Q: The target is an FG-GAP repeat domain-containing protein from Streptomyces, possibly a single domain of it.

Target sequence: NAMNALAGVGDANGDGRPDLYAREASTGKLWLYPGRTGALGARVLVGTGGWNVMDTLLGLGDVNGDDRADLVTTTTSRYVGEECRGAGCLLVYAGRGTGALERGVVTGTDWWNLNGAF

Starting minibinder, 92 residues: LNLTFREGGFLVTIIATSAMMLKAAMALLVRALYLGRRRLRKAQRKGDADRQLRILKRNFSKMKEVKSVELGRDSLTVRARGYTIIFRKIPQ

Folding the sequences together gives this model.
Amino acid sequence: NAMNALAGVGDANGDGRPDLYAREASTGKLWLYPGRTGALGARVLVGTGGWNVMDTLLGLGDVNGDDRADLVTTTTSRYVGEECRGAGCLLVYAGRGTGALERGVVTGTDWWNLNGAF
Amino acid sequence: LNLTFREGGFLVTIIATSAMMLKAAMALLVRALYLGRRRLRKAQRKGDADRQLRILKRNFSKMKEVKSVELGRDSLTVRARGYTIIFRKIPQ
Repeated sequence: NAMNALAGVGDANGDGRPDLYAREASTGKLWLYPGRTGALGARVLVGTGGWNVMDTLLGLGDVNGDDRADLVTTTTSRYVGEECRGAGCLLVYAGRGTGALERGVVTGTDWWNLNGAF
Repeated sequence: LNLTFREGGFLVTIIATSAMMLKAAMALLVRALYLGRRRLRKAQRKGDADRQLRILKRNFSKMKEVKSVELGRDSLTVRARGYTIIFRKIPQ
């Protein structure tokens, strides 16, 4: 199956080029696609599964103030967390600067995109 | 450009001059929510919308992009170059 969600987050792995996180539809895996130049970059597995409980993936650059690109997500009705469950949770996965992500941190609740703009 | 959505029990409107500025406004919003995430959630569980707005005002005021943050009776308005973010209480 193809990738069903994409987020351009900026430089996620420290190589100076903008990078892309992508969710694999069939498996719920999360991949990093390093930014392209004249050479082919191999994708890197970042999350082994479970990402299909997320609804939208958003690339907004550094959102926690550490100068590293982060991944922001919203959740589906299937998401279960201690601080927030169901649709409408907003999570920040802090970037480590290597392409890897820290655990998701609940950052917003009752999130509803009334206009559908994202 | 004008985007309206809900977050944290508020109606949020972003008015931006371009798609690039709309994305910048979203980033700033998430940064403010992240900085105050525990205190904002605690206030929300107590139904204390005024405290939520005060926390947000404090957090936005720390950000270099912000030109002004105005707290009204039922709203908070954050102005930056190229965009405005407005939080409004949702009537009961």

How does the binder sit?

A: Its first strand lies along the target's loop from Thr109 to Phe118, making backbone hydrogen bonds to Thr109 and Trp112. Its first helix covers target Leu60, Val63, Trp111 and Phe118, then reaches the strand residues Val92 and Val105 to Thr107. All structures here are models, and every binding outcome is a prediction drawn from them. The starting sequence is the initial working design, against which substitutions are compared.

Q: What do Y34K and Q44N do in the binder's helix? Tyr34 rests against target Asn64, Val92, Val105 and Thr107, and Gln44 hydrogen-bonds to Thr109 and Asp110.

A: The design is predicted to bind far more weakly and is dropped. Lys34 loses both target valines, and the shorter Asn44 finds no lasting partner. A charged chain probably covers those valines poorly, though either substitution could contribute.

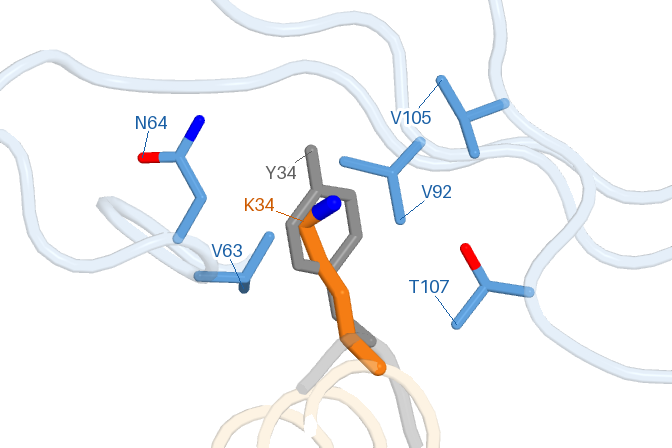
Y34K near target Asn64, Val92, Val105 and Thr107, with the old side chain gray, the new one orange and target residues blue. The close-ups each come from a single predicted structure, whose polar contacts are dashed; the text follows the consensus of the predictions, so the two can differ.

Q: And L3W with L22W? Leu3, in the binder's first strand, touches target Ala117 and Phe118, while helix residue Leu22 touches Phe118.

A: The score is essentially unchanged, so neither is kept. Trp3 trades its nonpolar contacts for a hydrogen bond to target Asn113, and Trp22 still meets Phe118. Extra bulk apparently adds little here.

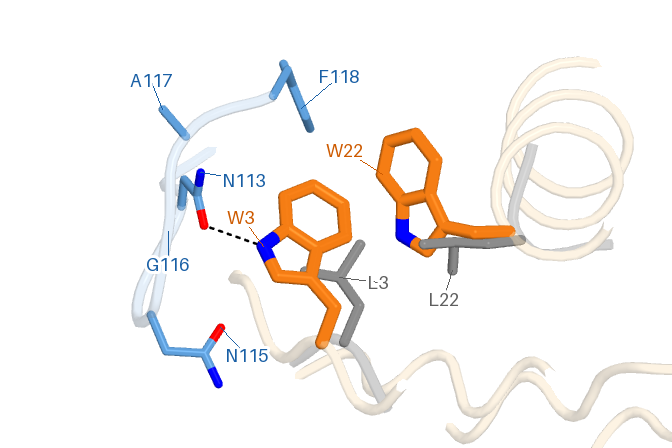
L3W and L22W beside target Asn113, Ala117 and Phe118.

Q: What about L29M and R31K, where the binder's helix meets target Trp111 and Val63, respectively?

A: The pair is computed to be neutral and is set aside. Each new residue keeps its predecessor's partner, as seems reasonable for swaps preserving greasiness or charge.

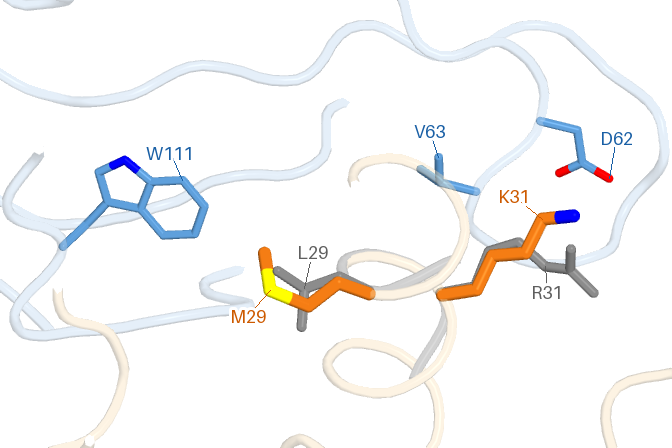
R31K and L29M with target Asp62, Val63 and Trp111.

Q: R31Y and Y34E replace the binder's arginine beside target Val63 and its tyrosine over Val92 and Val105. How do they fare?

A: They are computed to be highly unfavorable and are discarded. Tyr31 extends to target Asn64 and Gly65. Glu34 keeps Val92 and hydrogen-bonds to Thr107, but loses Asn64 and Val105. Putting a charge against nonpolar surface is a plausible cost, although it is not isolated.

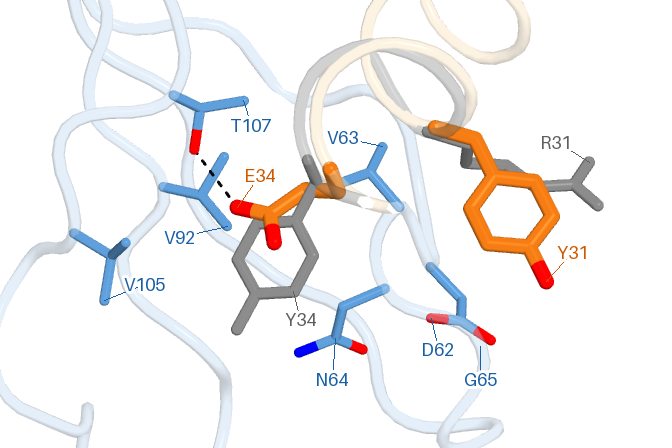
Y34E and R31Y near target Val63, Asn64, Val92, Val105 and Thr107.

Q: Suppose L3F joins L29M, changing the binder leucines that touch target Ala117 and Phe118, and Trp111, respectively?

A: Predicted binding hardly moves, and the working design stays. Phe3 and Met29 retain those partners, suggesting that both sites accept other hydrophobic shapes.

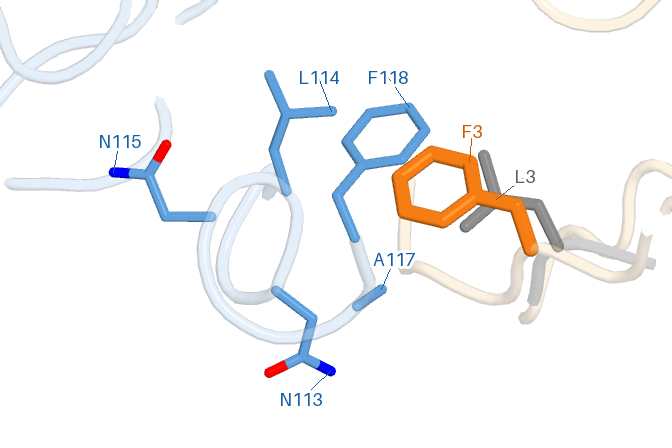
L3F beside target Ala117 and Phe118.

Q: Consider R6L with R31Q. Binder Arg6 lies against target Trp112 and Leu114, with a backbone hydrogen bond to Trp112, and Arg31 touches Val63.

A: These are expected neither to help nor to hurt, and are not adopted. Leu6 contacts target Asp110 and Trp112 without the backbone bond. Gln31 keeps Val63 and hydrogen-bonds to Asp62's backbone. Neither positive charge appears essential.

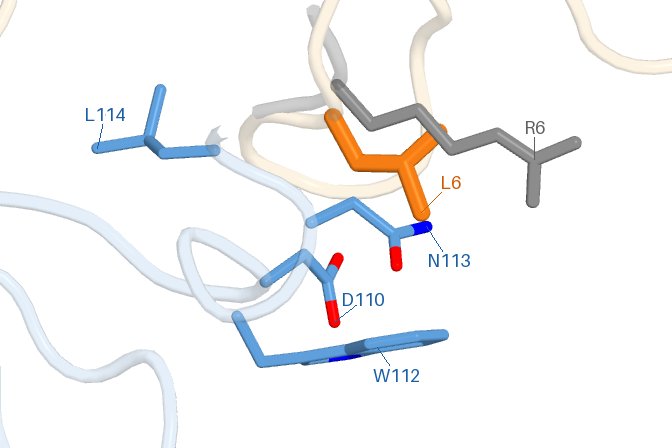
R6L near target Asp110, Trp112 and Leu114.

Q: What follows from E7H and Q44H? Binder Glu7 touches target Trp111 and hydrogen-bonds to Thr109's backbone, while Gln44 bonds to Thr109 and Asp110.

A: The design scores level with the working design, which remains. His7 preserves glutamate's contacts and adds target Gly108, while His44 bonds only to Asp110. Histidine's polar ring seems an adequate stand-in.

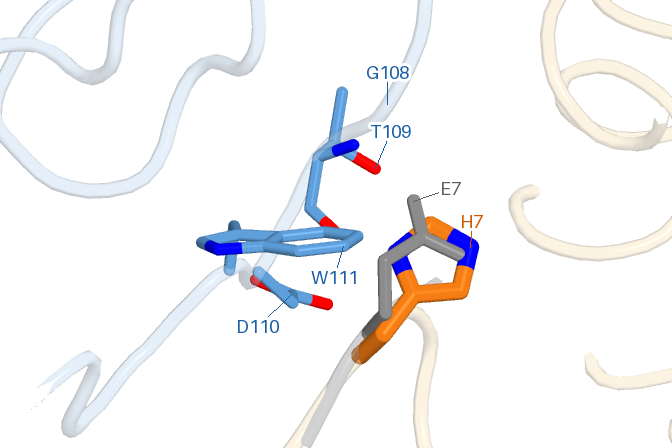
E7H alongside target Gly108, Thr109 and Trp111.

Q: And E7I with K23W? Besides binder Glu7's contacts with target Thr109 and Trp111, this involves helix residue Lys23, which touches Leu60 and bonds to Gly59's backbone.

A: No real change in affinity is predicted, so both are left behind. Ile7 meets target Leu90 and Trp111, and Trp23 meets Leu60 and Phe118. New nonpolar contact may offset the lost hydrogen bonds.

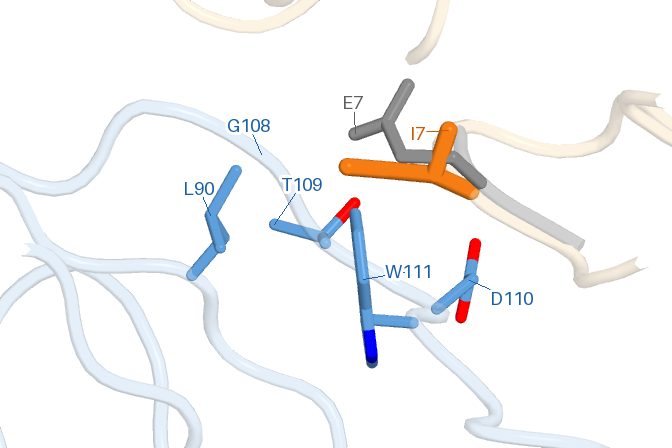
E7I near target Leu90, Thr109 and Trp111.

Q: N2M and F5L are both in the binder's first strand, where Asn2 grazes target Asn115 and Phe5 leans on Trp111. What happens?

A: The computed effect is negligible, and neither is retained. Met2 stays peripheral and Leu5 still meets Trp111, though binder Gly8 loses its backbone bond to target Thr109. Position 5 apparently does not require a ring.

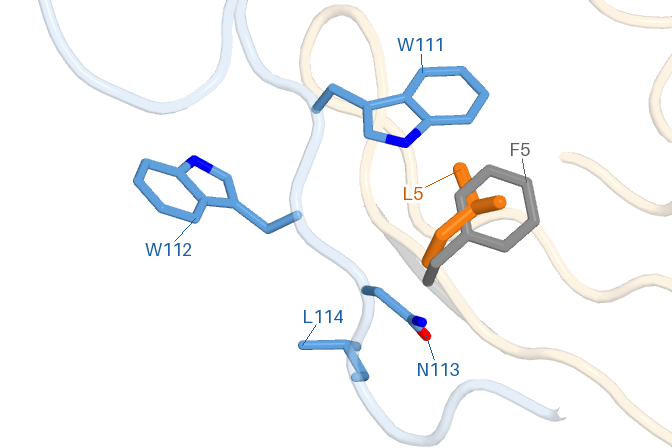
F5L beside target Trp111.

Q: How about F5N with R41P? Binder Phe5 touches target Trp111, while helix residue Arg41 contacts Glu83 and Val106, forming a salt bridge to the former and a hydrogen bond to the latter's backbone.

A: This design is inferior by the score and is rejected. Asn5 keeps Trp111 and bonds to target Asp110's backbone, but Pro41 loses arginine's partners. Binder Gly8 and Gln44 also lose their bonds to Thr109. Proline may distort the helix, though a polar residue at 5 could share the blame.

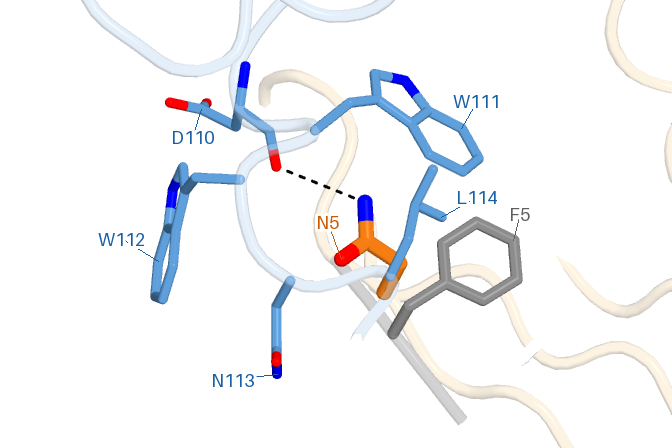
F5N near target Asp110 and Trp111.

Q: What of L3Y and T4I? Binder Leu3 contacts target Ala117 and Phe118, and Thr4 only brushes Leu114 and Asn115.

A: Tighter binding is predicted, and this becomes the working design. Tyr3 keeps leucine's partners and adds a hydrogen bond to target Asn113. Ile4 settles against Leu114 and Asn115, pairing with their backbones, and binder Asn2 gains a bond to Asn115. Isoleucine suits strands and offers Leu114 a nonpolar neighbor, so it may extend the pairing.

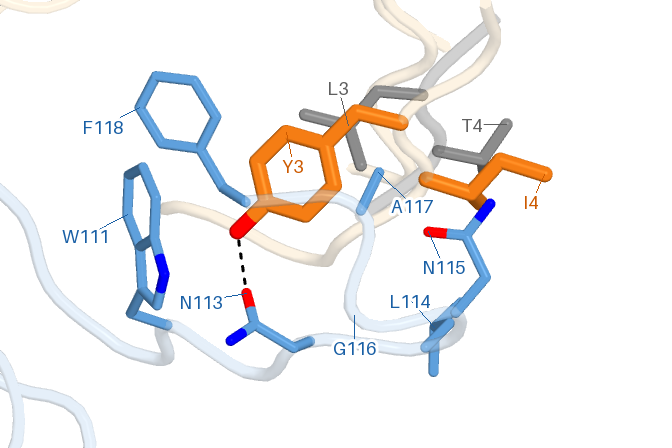
L3Y and T4I along target Asn113, Leu114, Asn115, Ala117 and Phe118.

Q: What do Y3L and R31K do to that design? Binder Tyr3 touches target Asn113, Ala117 and Phe118, and Arg31 touches Val63.

A: The result is computed to be about equal, so Tyr3 and Arg31 stay. Leu3 gives up Asn113 but keeps the other partners, and Lys31 holds Val63. This suggests that Ile4 supplies much of the earlier gain.

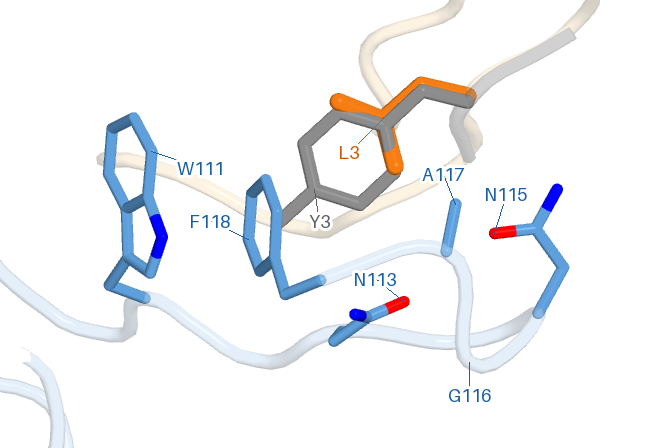
Y3L near target Asn113, Ala117 and Phe118.

Q: And R6Y with Y34I? Binder Arg6 touches and backbone-pairs with target Trp112, while Tyr34 spans Asn64, Val92, Val105 and Thr107.

A: Together they are expected to hurt badly, and are dropped. Tyr6 keeps the pairing and adds target Leu114. Ile34 contacts Val63, Asn64 and Val92 but misses Val105 and Thr107. Every replacement of Tyr34 loses Val105, so the ring's reach probably matters beyond simple hydrophobicity.

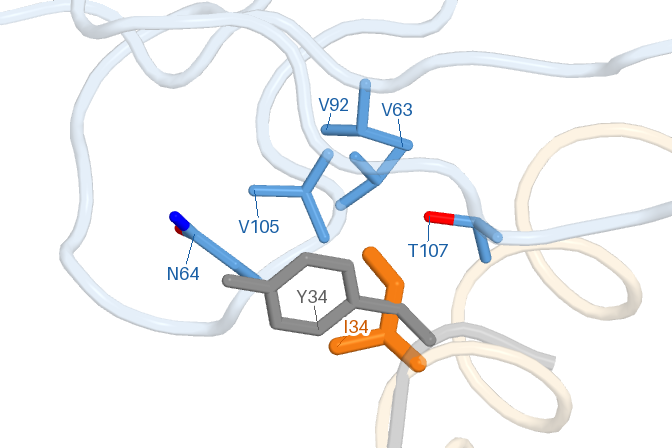
Y34I among target Val63, Asn64, Val92, Val105 and Thr107.

Q: Y3F and R6M alter the binder's tyrosine beside target Asn113, Ala117 and Phe118, and its arginine on Trp112. What results?

A: Binding is predicted to weaken, so the working design stands. Phe3 retains only Ala117, while Met6 keeps Trp112 and adds Leu114. Losing Asn113 and Phe118 together may matter, but phenylalanine is tolerated in an earlier design, leaving the cause uncertain.

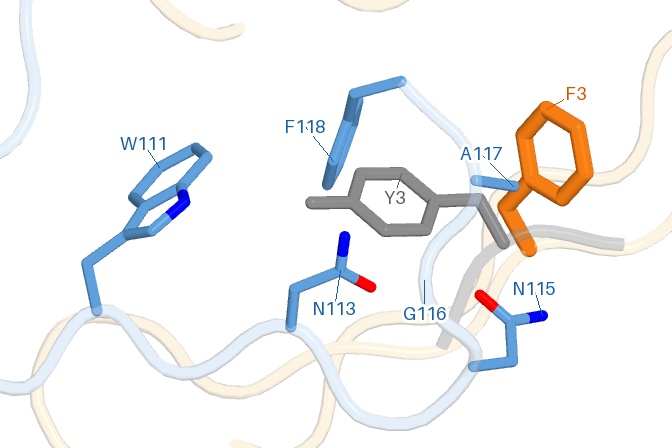
Y3F beside target Asn113, Ala117 and Phe118.

Q: What about L22E and T84K? Binder Leu22 touches target Phe118, and Thr84, in the binder's fifth strand, has no persistent target contact.

A: The score stays about the same, and neither is carried forward. Neither new residue holds onto the target, and binder Met26 slips off Phe118. These contacts with Phe118 seem dispensable.

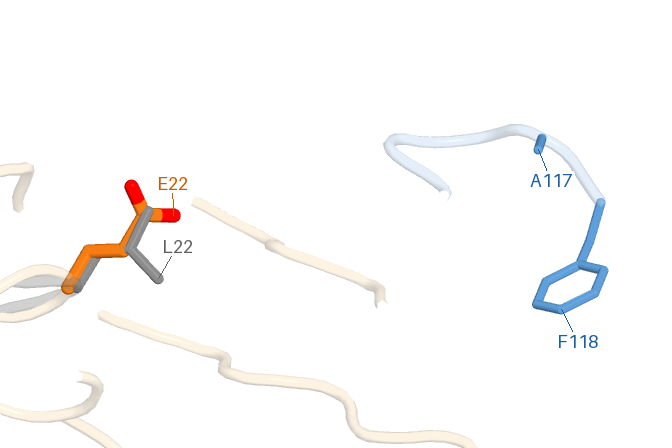
L22E near target Ala117 and Phe118.

Q: And L11E with K23L? Leu11, in the binder's second strand, skims target Leu114, while Lys23 touches Leu60 and bonds to Gly59's backbone.

A: The combination is computed to be unfavorable and is discarded. Glu11 contacts Leu114, whereas Leu23 loses the bond and scarcely reaches Leu60. Tryptophan at 23 also lacks that bond without penalty, so reduced coverage of Leu60, or a charge beside Leu114, is the likelier cause.

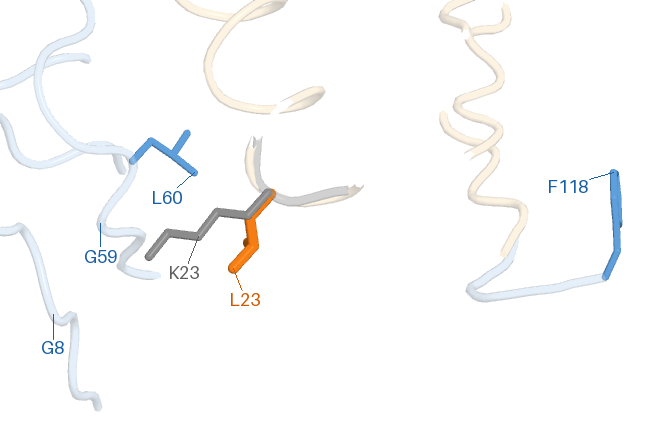
K23L near target Gly59, Leu60 and Phe118.

Q: How do L22Q and L29F fare? In the binder's helix, Leu22 touches target Phe118, and Leu29 now only grazes Trp111.

A: The design is superior by the score and becomes the working design. Gln22 keeps Phe118, while Phe29 makes firm contact with Trp111. Since position 22 seems tolerant, the larger ring against tryptophan is the likelier source, although it is never tested alone.

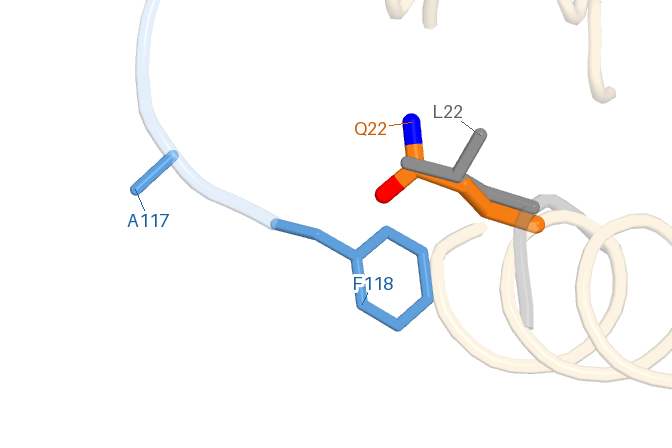
L22Q beside target Ala117 and Phe118.

Q: Which design is best overall?

A: That one, which carries L3Y, T4I, L22Q and L29F. It is predicted to bind more tightly than the start, with a confidently modeled interface.

Final sequence: LNYIFREGGFLVTIIATSAMMQKAAMALFVRALYLGRRRLRKAQRKGDADRQLRILKRNFSKMKEVKSVELGRDSLTVRARGYTIIFRKIPQ

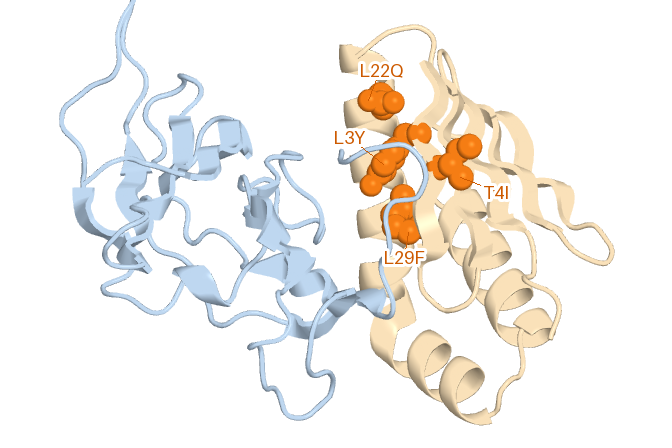
The whole final complex, with the target pale blue, the binder pale orange and side chains differing from the start as orange spheres.

Q: What does this target want from a binder?

A: The predictions favor a strand paired with the target's backbone from Thr109 to Asn115, with isoleucine at binder position 4 against Leu114 and tyrosine or leucine at 3. They favor nonpolar side chains around target Trp111 and Leu60, supplied by binder Phe5, Met26, Phe29 and Val30, and a long or large residue at 23. Further along the helix, they favor Tyr34 across target Val92, Val105 and Thr107, and Arg41 reaching Glu83 and Val106. Binder positions 7, 22 and 31 appear permissive.

The changes to avoid are charged or smaller residues at 34 and, less certainly, proline at 41 or the pairs L11E with K23L and Y3F with R6M. All of these costs come from paired substitutions, so assigning them to single residues remains an inference.